Editing a nanobody against an HPt domain

The target is an HPt domain-containing protein from Chloroflexota.

Target sequence: MNETFGNPPGAPGPFALISKDEALAQMDNDETLLREIINIFLEHSVSYLDNLRHAIMEGDSDEVYRTAHTLKGAVGNFPATAAFEAALKLEMMGRAGDMTNAKAAYLELEALINRLKPALKNLFNGE

Starting nanobody, numbered sequentially rather than by an antibody scheme: QVQLAESGGGLVQAGGSLRLSCAASGRNSGILGYGWFRQAPGKERDFVAGIRTYGGRTYYADSVKGRFTITRDNYKNTLYLQMDSLKPEDTAVYYCKGRVLDLEDWTIEEVWGQGTLVTVSS

Modelled complex:
């Protein structure tokens, strides 16, 4: 299920996907490091989502746990709080072996990742 | 999961040259950068040279600028330190360091090699 993002009409609102200032602060203001982490995430994110979808379709709760754990760590580096919480939800479902709501949780996570990717690409406008 | 192994150390006369190698093995898809450090007897480990994976930017300690060159062979996953115009004060154990992203949980770690001894005699 979901609900992790606020619902003002048409607004990205106070739950913005990422903050450049927070992302830099987490990397000790090392912009080059942050750019490298972003590039690695963009390279792997499609594969992570594909693996997760496949694991859900196969009922493979262990793989759901492992892949959601990896995605949670990845988005935690930015930090992308909404995506982190969505990944945590799916991680807990996989860990518990209770896959009743896994497809809905995956779709929420996928949507957040798909919004996060262009936000990450645009973080350094004027590069 | 990344492991680093240095080689190329030895004894050389002042004014001579050596080339150090650092071979990286294991999962390499998370390596963010590399560096060379050195530790002379009784002293702290000091930065010598570094190179970043993104952009390939290089950095040098002032004491080695113009004499040492750091390079990387992406195909062989090997880092090199070319050391020219060596001086007795360059005598130290030289260490390779990698900064790596663990792709299983996305933590950033530093990995060190075991070191290779360089002795510069007058």
């Amino acid at each position: 299920m979901n609900e992790t993002f606020g619902n003002p009409p048409g607004a990205p609102g106070p739950f913005a996907l990422i903050s450049k200032d927070e992302a830099l602060a987490q990397m000790d203001n090392d912009e080059t490091l942050l750019r490298e982490i972003i590039n690695i995430f963009l390279e792997h994110s499609v594969s992570y989502l594909d693996n997760l979808r496949h694991a859900i379709m196969e009922g493979d709760s262990d793989e759901v746990y492992r892949t959601a754990h990896t995605l949670k760590g990845a988005v935690g580096n930015f930090p992308a709080t909404a995506a982190f919480e969505a990944a945590l939800k799916l991680e807990m479902m996989g860990r518990a072996g209770d896959m009743t709501n896994a497809k809905a949780a995956y779709l929420e996570l996928e949507a957040l990742i798909n919004r996060l990717k262009p936000a990450l690409k645009n973080l350094f406008n004027g590069e | 999961q990344v492991q680093l192994a240095e080689s190329g150390g030895g004894l050389v006369q002042a004014g001579g040259s050596l080339r150090l190698s650092c071979a990286a093995s294991g999962r390499n898809s998370g390596i963010l950068g590399y560096g060379w450090f050195r530790q002379a007897p009784g002293k702290e480990r000091d930065f010598v040279a570094g190179i970043r994976t993104y952009g390939g930017r290089t950095y040098y300690a002032d004491s080695v600028k113009g004499r040492f060159t750091i390079t990387r062979d992406n195909y062989k996953n090997t880092l090199y330190l070319q050391m020219d115009s060596l001086k007795p004060e360059d005598t130290a154990v030289y260490y390779c360091k990698g900064r790596v992203l663990d792709l299983e949980d996305w933590t950033i770690e530093e990995v060190w090699g075991q070191g290779t001894l360089v002795t510069v005699s007058s």

Nobody measured binding here; every structure and outcome came from a prediction model.

The L32F, Y54M form of the binder was predicted to grip the target less tightly than the starting design, our first reference. In CDR1, L32 had rested against the target's L33 and I37, whereas phenylalanine touched L33 and E36. In CDR2, Y54 had lain against the target's R35 and E36 and hydrogen-bonded to E36 through a backbone atom, but methionine made no lasting contact. The binder's I108 picked up the target's M27. Either edit could have caused the decline.

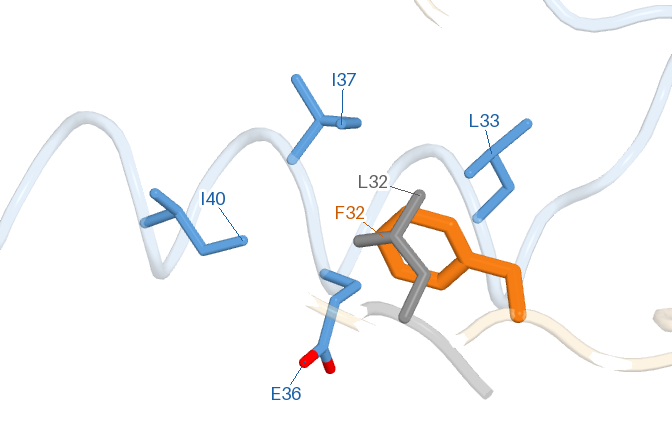
L32F beside target residues L33, E36, I37 and I40, with the old side chain in gray, the new one in orange and the target's residues in blue. These views use one predicted model apiece and draw its polar contacts as dashes; some don't hold up in repeat predictions, and the text doesn't count them.

The mutant with L32R and E104L was classified as reducing predicted affinity. Arginine found no stable partner where leucine had met a hydrophobic patch. In CDR3, L104 kept the backbone hydrogen bond that glutamate had made to the target's T70. The binder's I108 again reached the target's M27, but its R52 lost a salt bridge to the target's D30, and its L101 left the target's I37. A charge beside that patch was a plausible culprit, though the edits were not separated.

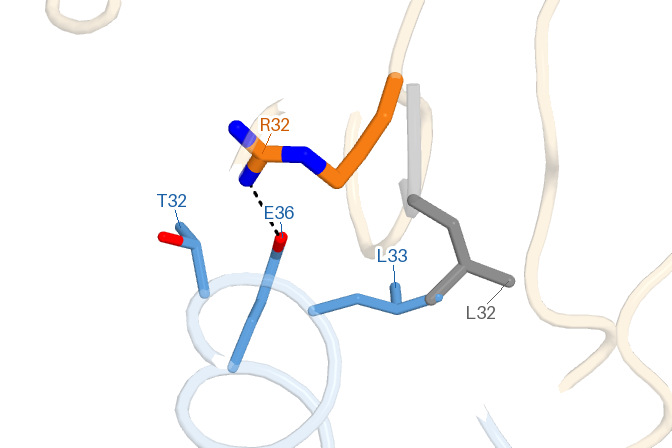
L32R near target residues T32, L33 and E36, with the old binder laid onto the new pose.

Consider R52W, which worsened modelled binding. This CDR2 arginine had paired with the target's D30 and leaned on T32. Tryptophan covered D30, T32 and L33 but gave up the salt bridge, which suggested that extra surface could not make up for leaving the aspartate without a polar partner.

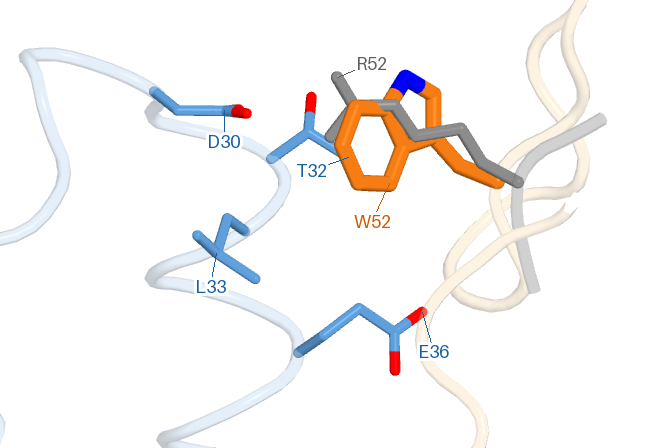
R52W with target residues D30, T32, L33 and E36.

Carrying S29F, the binder improved on the reference in predicted binding. Neither serine nor phenylalanine at this CDR1 position held a contact with the target. Nearby, however, the binder's L32 and T53 settled against the target's E36, and its Y54 against the target's T32. The effect seemed indirect, perhaps a change in how the loops sat. This mutant became the reference.

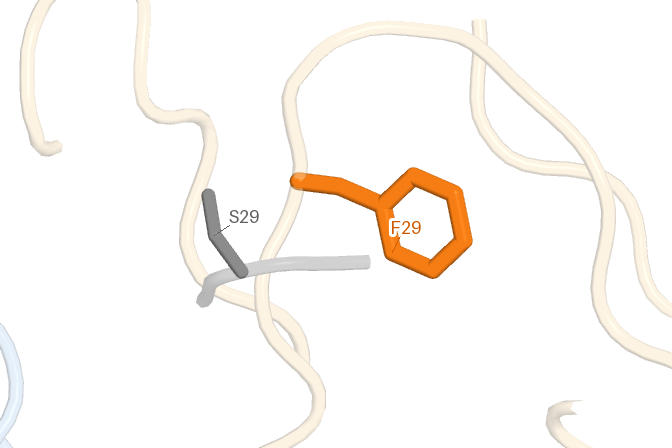
S29F, with the old binder laid onto the new pose and no target residue close enough to draw.

Together, R52T, Y54W and I108G amounted to a large predicted setback. Threonine lost the salt bridge to the target's D30 and only grazed T32 and E36. Tryptophan stayed on the target's E36 and N39 but left T32 and R35. In CDR3, glycine gave up isoleucine's packing against the target's M27, L33 and I37, and the binder's L101 also came off I37. Backbone hydrogen bonds from binder residues 53 and 54 to the target's E36 apparently did not compensate. With so much removed, no single edit could be blamed.

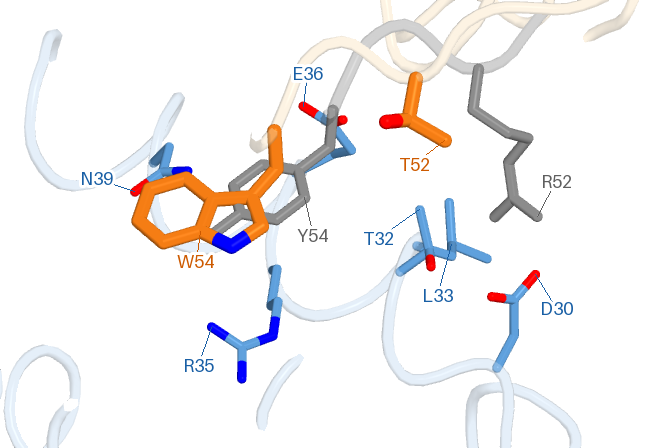
Y54W and R52T with target residues D30, T32, L33, R35, E36 and N39.

In the R99I, E104D mutant, the computed bond with the target was stronger than in the reference. The contacts did not explain why. Isoleucine dropped the salt bridge from R99 in CDR3 to the target's D30 and gained nothing steady, aspartate kept the backbone hydrogen bond to the target's T70, and the binder's I108 lost the target's L33. At least in this pairing, that salt bridge was dispensable. Both edits went into the reference.

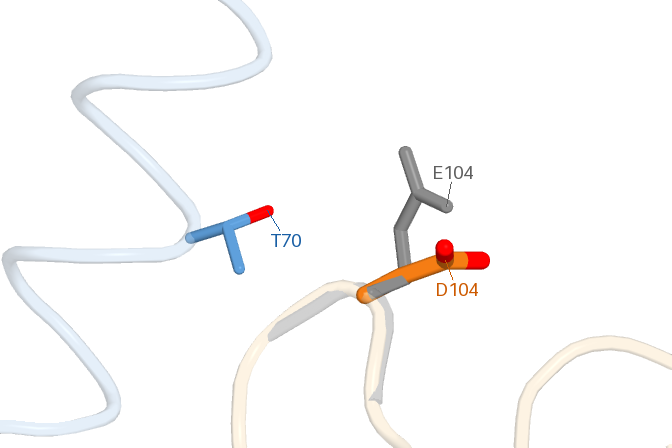
E104D beside the target's T70.

The I108Q form was predicted to hold the target far less tightly. Isoleucine had nestled against the target's M27 and I37, and with glutamine the model could not place the binder reliably, so there were no new contacts to read. A polar amide probably suited those greasy neighbors poorly. The earlier glycine mutant was also consistent with a need for hydrophobic bulk here.

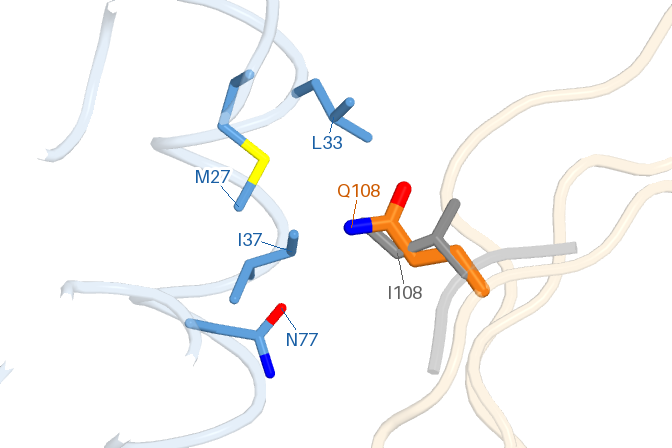
I108Q with target residues M27, L33, I37 and N77.

L103V fell in the affinity-reducing class, by a wide predicted margin. This CDR3 leucine had only brushed the target's I40, H44, Y48 and T70, yet valine left the binding pose uncertain. Such light contacts hardly explained the size of the loss. Valine is shorter and branches closer to the backbone, so it may have disturbed the loop's shape.

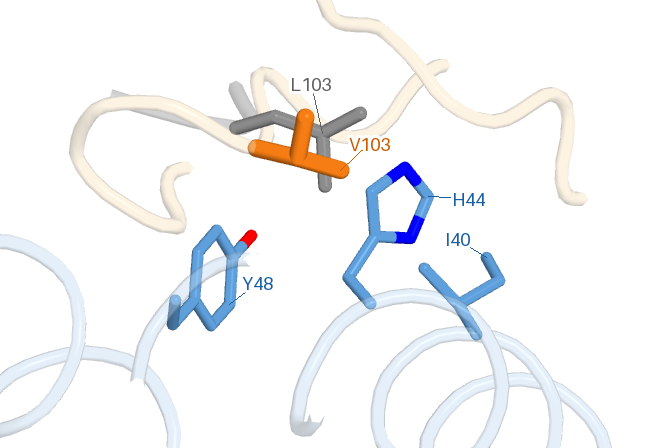
L103V with target residues I40, H44 and Y48.

Take W106H, which made predicted binding far worse. This CDR3 tryptophan had sat among the target's I37, I40, F41, Y48, G73 and A74, with a hydrogen bond to Y48 and a backbone hydrogen bond to N77. With histidine, no trustworthy complex emerged. The smaller, more polar ring probably could not fill this largely hydrophobic pocket between helices.

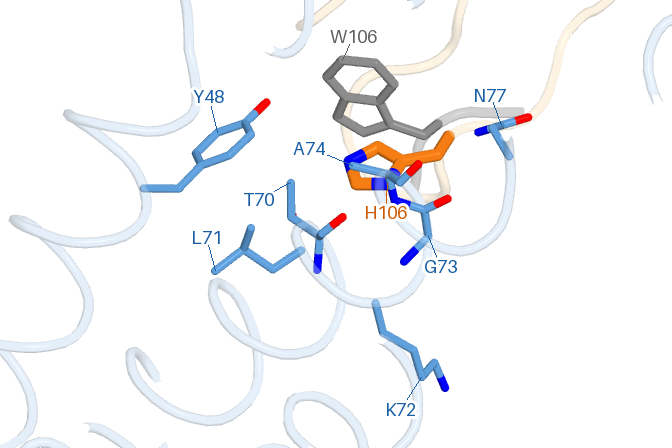
W106H laid onto the earlier design's pose, with target residues Y48, T70, L71, K72, G73, A74 and N77.

With Y54I, the binder's expected binding was impaired relative to the reference. Tyrosine had stretched across the target's T32, R35, E36 and N39 and hydrogen-bonded to R35. Isoleucine kept only the packing against R35 and E36. Its shape may have fitted this helix face less well, and nothing replaced the lost contacts.

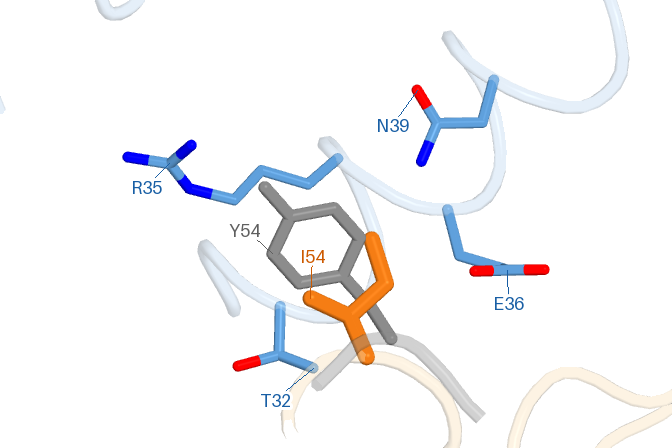
Y54I with target residues T32, R35, E36 and N39.

For L101Y with D104N, the computed verdict was a major setback. The binder's L101 had lain against the target's I37 and I40, and its D104 had made the backbone hydrogen bond to the target's T70. The mutant had no dependable pose. That bond had survived with glutamate, leucine and aspartate, so crowding by the tyrosine seemed the likelier cause, though asparagine could not be cleared.

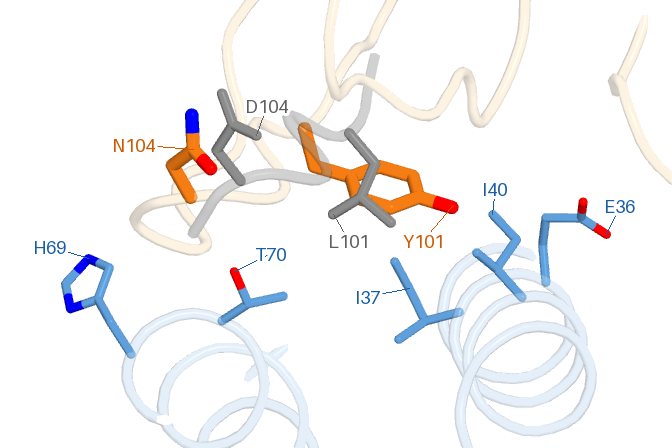
L101Y and D104N laid onto the earlier design's pose, with target residues E36, I37, I40, H69 and T70.

In the L32Q mutant, the modelled association was far weaker than in the reference. Leucine had fitted against the target's L33, E36 and I37, while glutamine left the model unsure where the binder sat. Because the two side chains are similar in size, this lone edit pointed to polarity as the problem. Alongside the phenylalanine and arginine mutants, it suggested that the site preferred a medium-sized aliphatic residue.

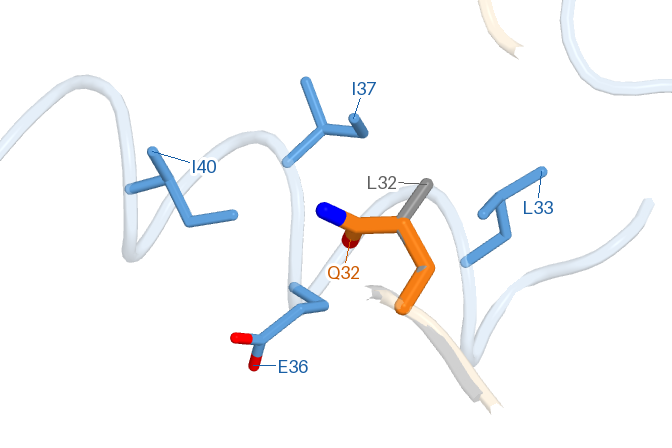
L32Q laid onto the earlier design's pose, with target residues L33, E36, I37 and I40.

The R52S, D104E form was predicted to grip the target much more loosely. Serine, like threonine before it, lost the salt bridge to the target's D30 and only skimmed T32 and E36. The binder's T53 and Y54 gained backbone hydrogen bonds to the target's E36, but Y54 lost its hold on the target's T32 and its hydrogen bond to R35. Glutamate kept the backbone bond to the target's T70 and had been present in earlier references, making the short serine the stronger suspect.

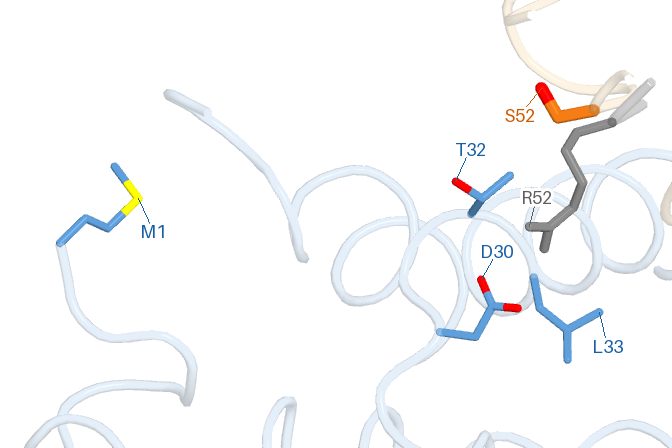
R52S with target residues M1, D30, T32 and L33.

The mutant with G30R, R52Y and Y54L was classified as enhancing predicted affinity. In CDR1, where glycine had made no lasting contact, arginine lay against the target's I40 and formed a salt bridge with E43. Y52 replaced the salt bridge to the target's D30 with a hydrogen bond and packed against D30, T32 and L33, offering tryptophan's coverage along with a polar partner. L54 kept the target's T32, R35 and E36 but lost N39 and the hydrogen bond to R35, while the binder's T53 left the target's E36. The credit could not be divided, and all three edits entered the reference.

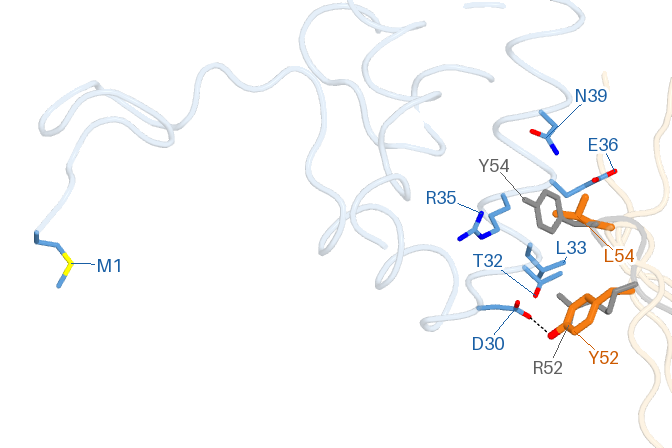
Y54L and R52Y with target residues M1, D30, T32, L33, R35, E36 and N39.

Consider L32Y with L54I, which sharply worsened computed binding. The binder's L32 had touched the target's L33, E36 and I37, and its L54 the target's T32, R35 and E36. The mutant could not be positioned with any certainty. Both edits echoed earlier losses, one involving an aromatic ring at binder position 32 and the other isoleucine at 54, so both may have contributed.

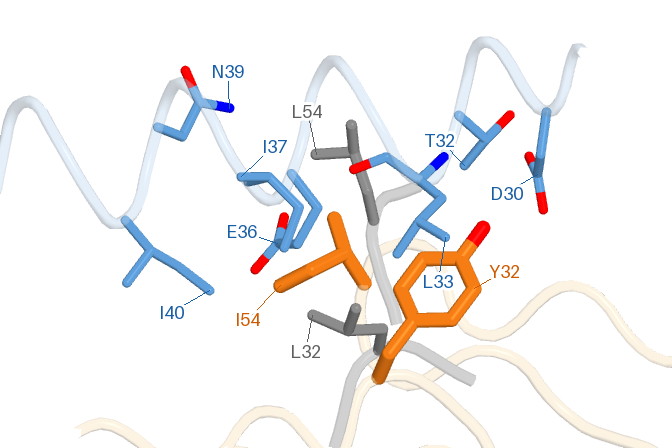
L32Y and L54I laid against target residues D30, T32, L33, E36, I37, N39 and I40.

Carrying G33A, D105T and E110D, the binder fell behind the reference in predicted binding. Alanine in CDR1 added a faint touch on the target's L33. In CDR3, T105 grazed the target's H69 and G73 just as aspartate had, and neither acid at position 110 held a contact. These small differences left the decline unexplained.

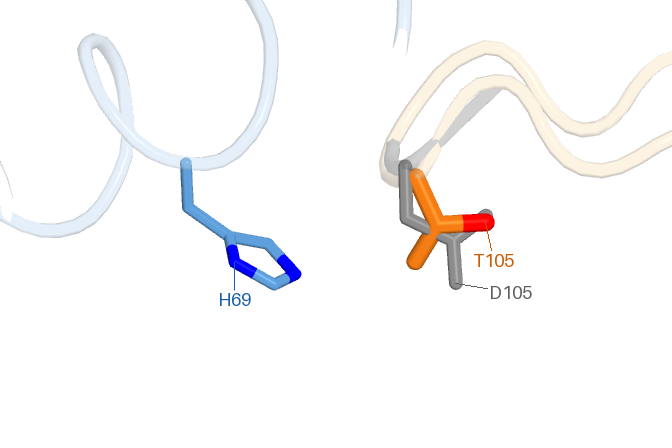
D105T beside the target's H69.

The best design overall was therefore the reference carrying S29F, G30R, R52Y, Y54L, R99I and E104D. It was predicted to bind far better than the start, with a confidently modelled interface in which the binder's I99 now touched the target's L33.

Final sequence: QVQLAESGGGLVQAGGSLRLSCAASGRNFRILGYGWFRQAPGKERDFVAGIYTLGGRTYYADSVKGRFTITRDNYKNTLYLQMDSLKPEDTAVYYCKGIVLDLDDWTIEEVWGQGTLVTVSS

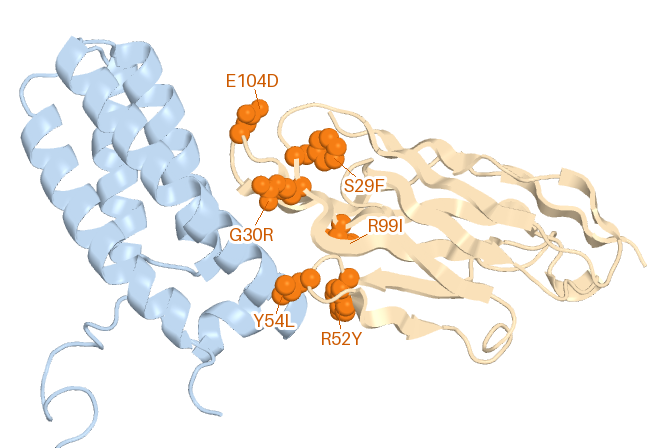
The whole final complex, with the target in pale blue, the binder in pale orange and the side chains that differ from the start as orange spheres.

For this target, the predictions favor a hydrophobic center with polar partners at its edges. The binder's W106 fills the pocket around the target's F41, Y48 and A74, while aliphatic side chains at binder positions 32, 101 and 108 cover the target's M27, L33, I37 and I40. Binder position 52 appears to need a large side chain that can pair with the target's D30, such as tyrosine or arginine. The favored combination also puts arginine at binder position 30, facing the target's E43, and leucine at 54, along the target's T32, R35 and E36. Binder position 104 holds the target's T70 through a backbone bond that survived several side chains, and F29 and L103 seem to matter despite little or no direct contact.

The predictions argue against glutamine at binder positions 32 and 108, valine at 103, histidine at 106, tryptophan at 52 and isoleucine at 54. With less certainty, since they came only in combination, they also discourage short side chains at 52, arginine at 32, glycine at 108 and aromatic rings at 32 or 101.